# Designing a nanobody against an alphaproteobacterial antitoxin

The target is the antitoxin of a toxin-antitoxin stability system from Alphaproteobacteria.

Target sequence: MPEIIETTVYRLDELSDGAKDKARAWYREGGFDYGWYDAVYEDFQRIAEILGLNLKTRTVRLMGGGTRQEPCIWFRGFSSQGDGACFESWYSYRKHAPRLIREYAPQNTELHRIADALQAIQRRNFYQLRADASHRGHYYHEYCMSISVERDSPTWQDMTEDAEETIVEALRDLARWLYRQLYREYDYLSSDEVVDETIAANEYTFTEAGRRFG

Starting nanobody, numbered sequentially along the chain: QVQLVESGGGSVQAGGSLRLSCAASGRTLVPYTMAWFRQAPGKERENVAVISRRSDDTYYAESVKGRFTISRDNAKNTVYLQMNSLKPEDTAVYYCAAQSYSLLEQYPRKYFHYWGQGTQVTVSS

The predicted pose of the binder on its target:
Amino acid sequence: MPEIIETTVYRLDELSDGAKDKARAWYREGGFDYGWYDAVYEDFQRIAEILGLNLKTRTVRLMGGGTRQEPCIWFRGFSSQGDGACFESWYSYRKHAPRLIREYAPQNTELHRIADALQAIQRRNFYQLRADASHRGHYYHEYCMSISVERDSPTWQDMTEDAEETIVEALRDLARWLYRQLYREYDYLSSDEVVDETIAANEYTFTEAGRRFG
Amino acid sequence: QVQLVESGGGSVQAGGSLRLSCAASGRTLVPYTMAWFRQAPGKERENVAVISRRSDDTYYAESVKGRFTISRDNAKNTVYLQMNSLKPEDTAVYYCAAQSYSLLEQYPRKYFHYWGQGTQVTVSS
């Protein structure tokens, strides 16, 4: 026979300070099992398009069957060793990238620098540089990208001596930039103030000791 | 998916006030820049007000500055639009919108990811 068992539950603001800390720890350990990074990925995809990157996609099997295409963007964070972000893309010249990046992200001086560097090296190579970035290995950081650079010249001209290094470092700088945005978003979402607001907005409840119940 | 539902619309005489509310469900609104838009009959939808994720930056269309105030209460998962000194020109369907883009700091923004169904505001003379 079923029976009813009553259990007292507490909102975050009804807990002692020590119990609040436990509730916050619970949220930080398990509350980021969703796409909290979606905004960063969406901005990155638009930035990539502006800069001349065509992000590669991969097929992902859904638990309920079917498939979807996901951009080849990966990260692992936010401890120190081996962490970072990376991506797979093709790259070619994109007209107006320095202006368009300033319109999209007017305050992001690192993106402006990257766009300007890409524009400058493309100009010196008659806008014919192309690159392919592919991920290799078990880690997700900028040095896990294998980047090949070539010049598509109908007159068989070689790229300038600085072209490969410039393109490779620009794409690696972009991966470092991506990781910093992911870290910033995570750090914001995991601060005490934001965690408390998020717990309240989701109406999570806890035991008197601060353990998740419900 | 965050889901947005507006309330508080209605009819009011010119000079009156209304307060619109936008309740979020499905996910919290904590990570989103939030906005109010409006669309009058025969006109294109226009941005009315924007508030940043932590309420530290706001934007208002010139036509509503000094009369409308956007605010948010993340803990209650709600965004508000206080509309004072209403004019017949404010008659429109008002929409709540959320933007998932954390990098864009320039207002007004064109690109909002999530939208409510709208609430009618009618201001009679």

Binding was never measured, so every structure and outcome here is a model's prediction.

## Trial 1: Leu103Phe and Glu105Trp

Both mutations lie in the nanobody's CDR3. Leu103 packs against target Asp43 and Trp177 and hydrogen-bonds to Asp43 through its backbone, while Glu105 rests on target Gln107.

The variant ranks worse than the starting design. The model cannot place it with confidence, so there are no new contacts to interpret. The aromatic rings may be too bulky, but either mutation could be responsible.

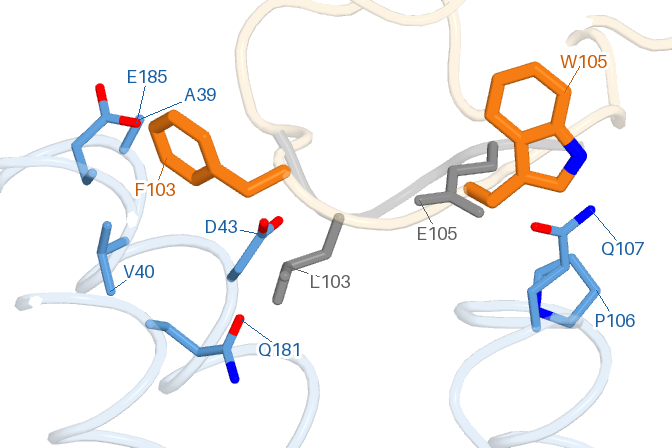
Leu103Phe and Glu105Trp near target Asp43, Pro106 and Gln107, with old side chains in gray, new ones in orange and target residues in blue. Throughout, dashed lines are the polar contacts of just the one model drawn; some don't hold up in repeat predictions, and the text doesn't count them.

## Trial 2: Leu104Phe

Nanobody Leu104, also in CDR3, packs against the target's Tyr104. With phenylalanine here, the design is less likely to bind, by the model. No reliable pose emerges. Stacking one ring on another sounds attractive, but the site may suit leucine's branched, more adaptable shape.

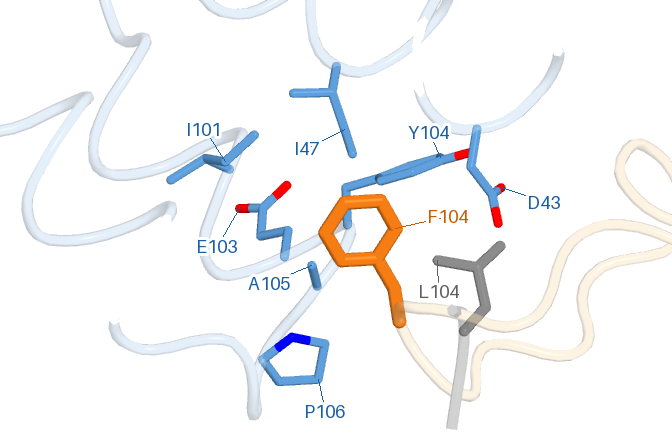
Leu104Phe, superposed on the earlier design's pose, near target Ile47, Tyr104 and Pro106.

## Trial 3: Arg53Tyr

In CDR2, Arg53 forms a salt bridge with target Glu185 and lies against target Tyr188. The tyrosine variant underperforms in silico, and its position on the target is uncertain. Tyrosine could in principle still pack, but it cannot supply the positive charge that Glu185 presumably favors.

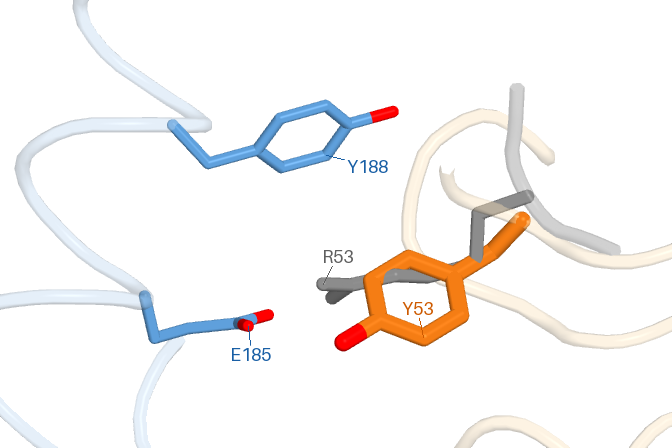
Arg53Tyr, superposed on the earlier design's pose, with target Glu185 and Tyr188.

## Trial 4: Leu104Pro

This time proline replaces the leucine that meets target Tyr104. The mutation is predicted to destabilize the complex, again without a trustworthy pose. Proline has less reach and constrains the backbone. Taken with the phenylalanine result, this suggests that shape matters here as well as hydrophobicity.

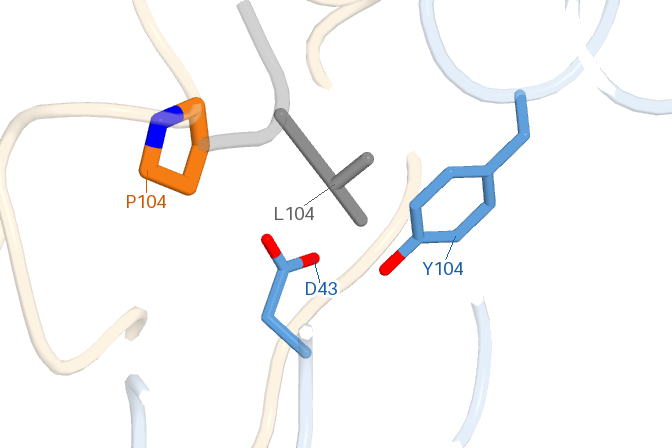
Leu104Pro with target Asp43 and Tyr104.

## Trial 5: Ser102Thr

Ser102 in CDR3 only grazes target Asp43. Threonine ranks far better, and this becomes the best design so far.

The backbone of Thr102 now hydrogen-bonds to Asp43. Farther away, CDR1 Arg27 gains a salt bridge with target Asp38, and framework Ala75 forms a main-chain hydrogen bond with target Ala201. Threonine's branched side chain restricts the backbone more than serine's, so it may steady the loop and let the whole nanobody seat differently.

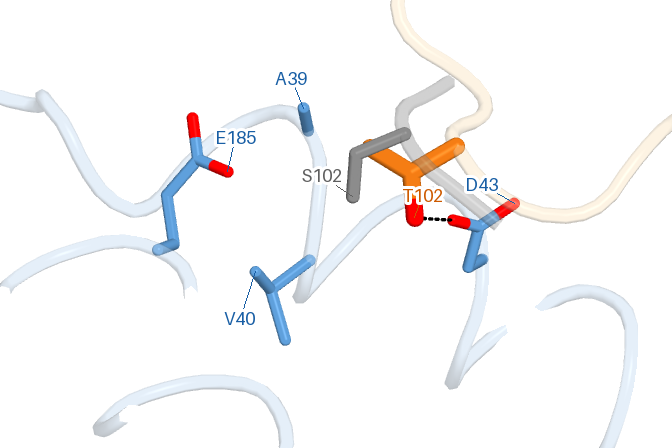
Ser102Thr among target Ala39, Val40, Asp43 and Glu185.

## Trial 6: Arg53Met

In the Thr102 design, nanobody Arg53 still pairs with target Glu185 and packs on Tyr188. Methionine is predicted to diminish binding greatly, and the model finds no convincing placement. It offers a long, flexible chain without the charge. Since both an aromatic and an aliphatic replacement lose ground, the salt bridge is probably what this position needs.

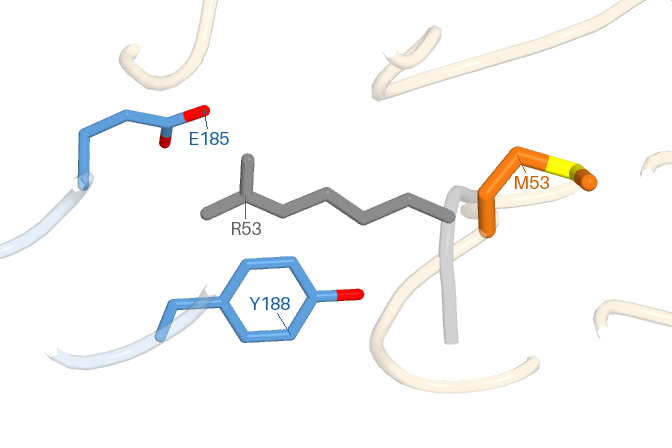
Arg53Met beside target Glu185 and Tyr188.

## Trial 7: Val30His and Leu103Asp

CDR1 Val30 now packs against target Tyr188 and Val194, with a backbone hydrogen bond to Tyr188. Leu103 contacts target Ala105 and Trp177. Together, the mutations rank worse than the best design so far.

His30 keeps valine's contacts and adds packing and hydrogen bonds with target Glu197 and Thr198, while Asp103 forms a salt bridge with target Arg184. However, the packing on Trp177 disappears, and CDR2 Arg54 loses its salt bridges to target Glu193 and Glu197. These losses may outweigh the gains, though the two mutations cannot be judged separately.

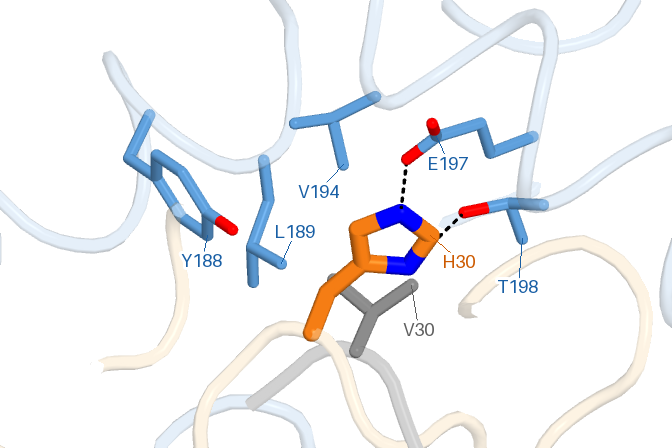
Val30His with target Tyr188, Val194, Glu197 and Thr198.

## Trial 8: Val30Ile, Ser100His and Tyr101Phe

Val30 sits on target Tyr188 and Val194 as before. In CDR3, Ser100 touches target Ala39, and Tyr101 packs against target Asp43 and Tyr104. The triple mutant underperforms by a wide margin in silico.

Ile30 contacts Tyr188, Glu197 and Thr198 but lacks the backbone hydrogen bond. His100 stays on Ala39, and Phe101 merely brushes the target. Nanobody Arg54 again loses its salt bridge to Glu197. A larger residue at 30 may disturb that arginine, although both trials that suggest this include other mutations.

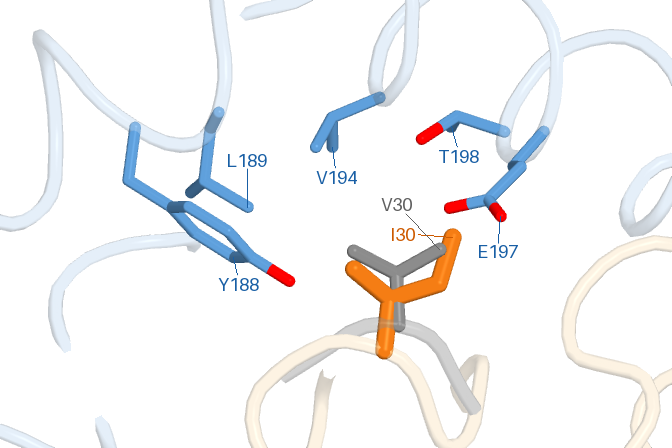
Val30Ile with target Tyr188, Val194, Glu197 and Thr198.

## Trial 9: Tyr101Ser and His113Asp

Tyr101 lies against target Asp43 and Tyr104, while His113, near the end of CDR3, has only marginal contact with target Glu42. The pair is predicted to boost binding greatly, and the variant takes over as the best design so far.

Ser101 hydrogen-bonds to Asp43, and nanobody Gln106 gains a hydrogen bond to the backbone of target Glu103. A small hydroxyl side chain plausibly suits the carboxylate better than a bulky ring does. Asp113 puts a negative charge near Glu42, which does not explain an improvement, and neither mutation is tested alone.

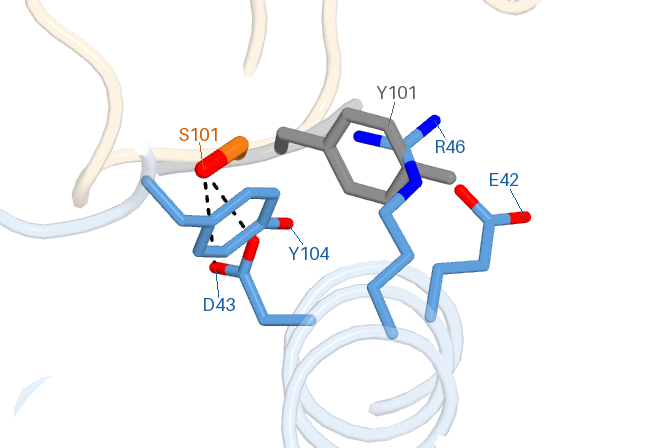
Tyr101Ser near target Glu42, Asp43, Arg46 and Tyr104.

## Trial 10: Ser100Lys, Gln106Gly and Arg109Ala

Within CDR3, Ser100 touches target Ala39 and hydrogen-bonds to Glu42, Gln106 bonds to the backbone of target Glu103, and Arg109 makes no lasting contact. By the model, the triple mutant is more likely to bind, so it is carried forward as the best design so far.

Lys100 keeps the Ala39 contact and forms a salt bridge with Glu42. Neither Gly106 nor Ala109 engages the target consistently, and Thr102 loses its backbone bond to Asp43. The new charge pair is the likeliest benefit, but this trial does not isolate it.

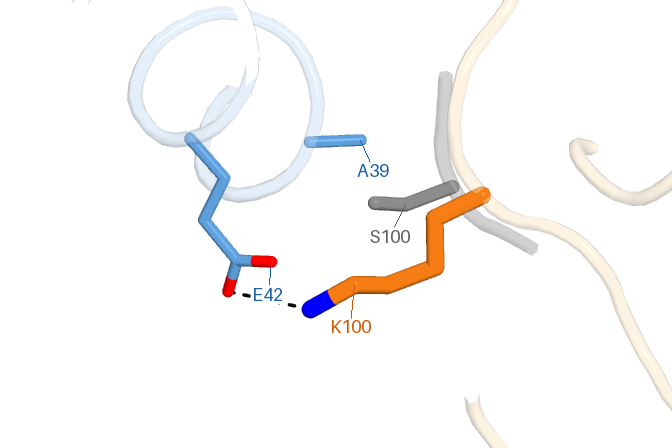
Ser100Lys with target Ala39 and Glu42.

## Trial 11: Arg27Gly, Arg54His and Ser101Gly

Nanobody Arg27 packs on target Tyr34, hydrogen-bonds to the backbone of Gly35 and pairs with Asp38. Arg54 lies against target Tyr188 and forms salt bridges with Glu193 and Glu197, while Ser101 bonds to target Asp43.

The combination is predicted to destabilize the complex severely, and no dependable pose remains. The glycines have no side chains to make those contacts, and histidine is shorter than arginine and mostly uncharged. With all three CDRs altered, the loss cannot be assigned to any one.

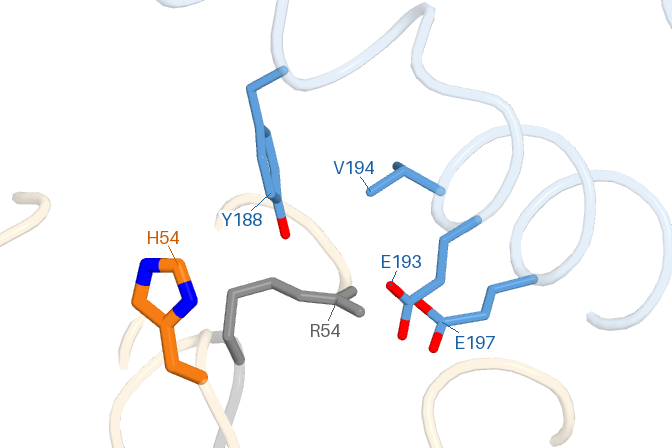
Arg54His, superposed on the earlier design's pose, with target Tyr188, Glu193 and Glu197.

## Trial 12: Ser101Asn

Here only Ser101, the hydrogen-bond partner of target Asp43, changes. Asparagine ranks far worse.

Locally it looks reasonable, hydrogen-bonding to target Asp43 and Tyr104. Across the interface, though, Arg54 loses its salt bridges to target Glu193 and Glu197, and CDR1 Thr28 comes off target Thr198. Making room for the larger amide may shift the nanobody at the expense of distant contacts.

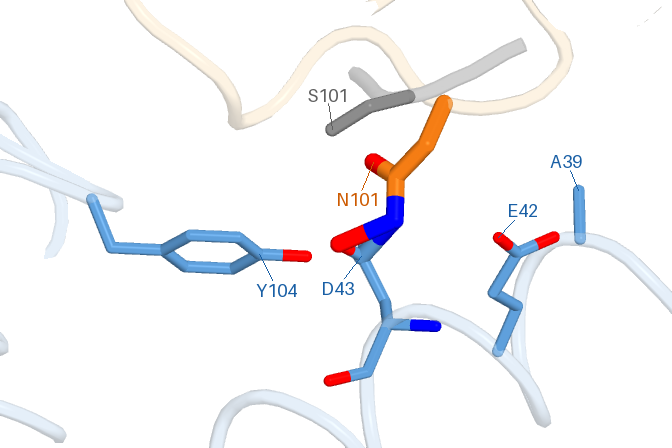
Ser101Asn among target Ala39, Glu42, Asp43 and Tyr104.

## Trial 13: Lys100Tyr

Nanobody Lys100 packs on target Ala39 and pairs with Glu42. Tyrosine leaves the design much less likely to bind, by the model.

The ring packs against both residues but forms no salt bridge. Nanobody Thr28 also loses contact with target Thr198, as does Leu103 with target Ile47. Packing apparently cannot replace charge pairing here.

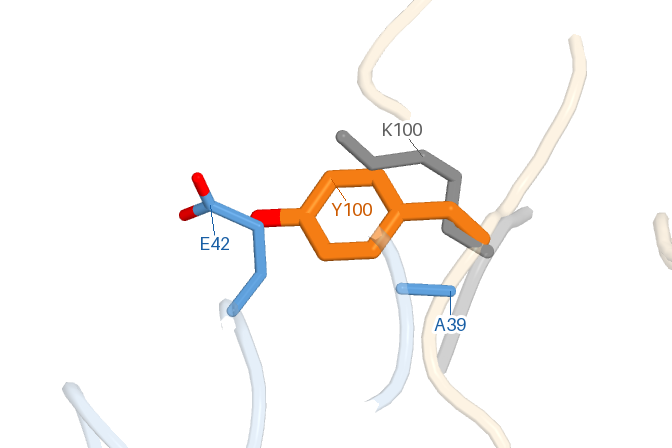
Lys100Tyr with target Ala39 and Glu42.

## Trial 14: Ser101Asp

Aspartate replaces the serine that bonds to target Asp43. A large drop in binding is predicted, and the model cannot settle on a pose. Repulsion between neighboring carboxylates is the natural explanation. Since neutral asparagine also does poorly, size may contribute too.

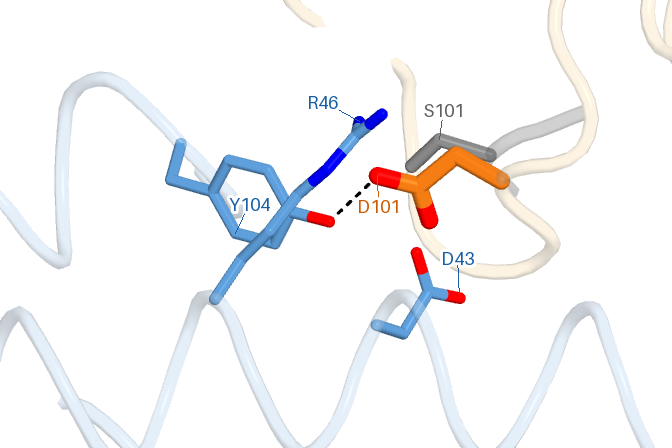
Ser101Asp near target Asp43, Arg46 and Tyr104.

## Trial 15: Lys100Phe

The lysine that contacts target Ala39 and pairs with Glu42 now becomes phenylalanine. In silico, the variant underperforms badly.

Phe100 packs on target Asp38, Ala39 and Glu42, and Thr102 regains hydrogen bonding to Asp43. But the salt bridge to Glu42 is gone, along with the contacts from nanobody Arg27 to Tyr34, Arg54 to Glu197 and Ala75 to Ala201. As with tyrosine, a neutral ring seems a poor match for this acidic patch.

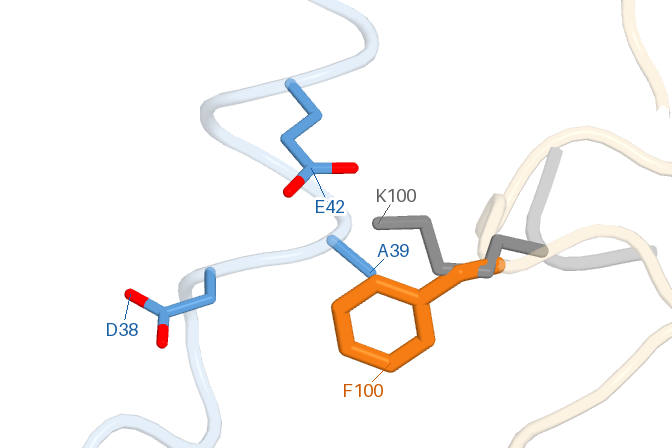
Lys100Phe with target Asp38, Ala39 and Glu42.

## The resulting design

The best design overall comes from trial 10 and carries Ser100Lys, Tyr101Ser, Ser102Thr, Gln106Gly, Arg109Ala and His113Asp, all in CDR3. It ranks far better than the starting nanobody, and its interface is predicted with confidence.

Final sequence: QVQLVESGGGSVQAGGSLRLSCAASGRTLVPYTMAWFRQAPGKERENVAVISRRSDDTYYAESVKGRFTISRDNAKNTVYLQMNSLKPEDTAVYYCAAQKSTLLEGYPAKYFDYWGQGTQVTVSS

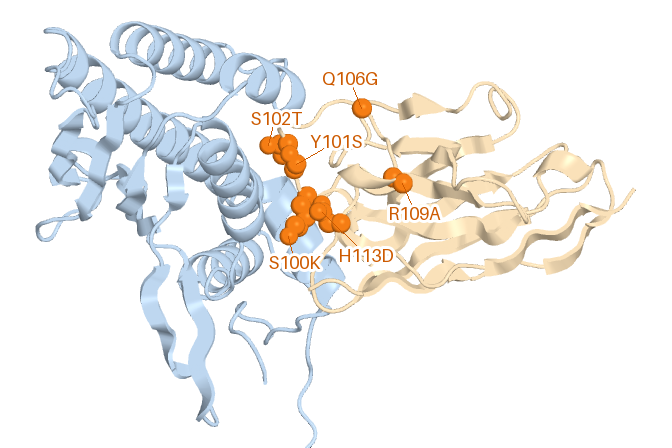
The final complex, with the target in pale blue, the nanobody in pale orange and side chains that differ from the start as orange spheres.

## What this target wants from a binder

The site is largely helical and acidic, and the predictions favor long, positively charged side chains facing it. Nanobody Arg27 meets target Asp38, Arg53 meets Glu185, Arg54 meets Glu193 and Glu197, and Lys100 meets Glu42. The evidence is clearest at 53 and 100, where single neutral replacements rank lower.

Opposite target Asp43, the model prefers a small hydroxyl side chain, serine, at 101, with threonine beside it at 102. Leucines at 103 and 104 supply hydrophobic packing, the first on target Ile47 and Trp177 and the second on target Tyr104. Thr28, Val30 and framework Asn74, Ala75 and Asn77 complete the interface along the target's stretch from Tyr188 to Ala201.

The predictions argue against aromatic rings at 53, 100 or 104, proline at 104, and asparagine or aspartate at 101. More tentatively, they disfavor enlarging Val30 or replacing Leu103. They also warn against judging a mutation by its local contacts, since several lower-ranking variants gain these while Arg54 loses its hold on target Glu197.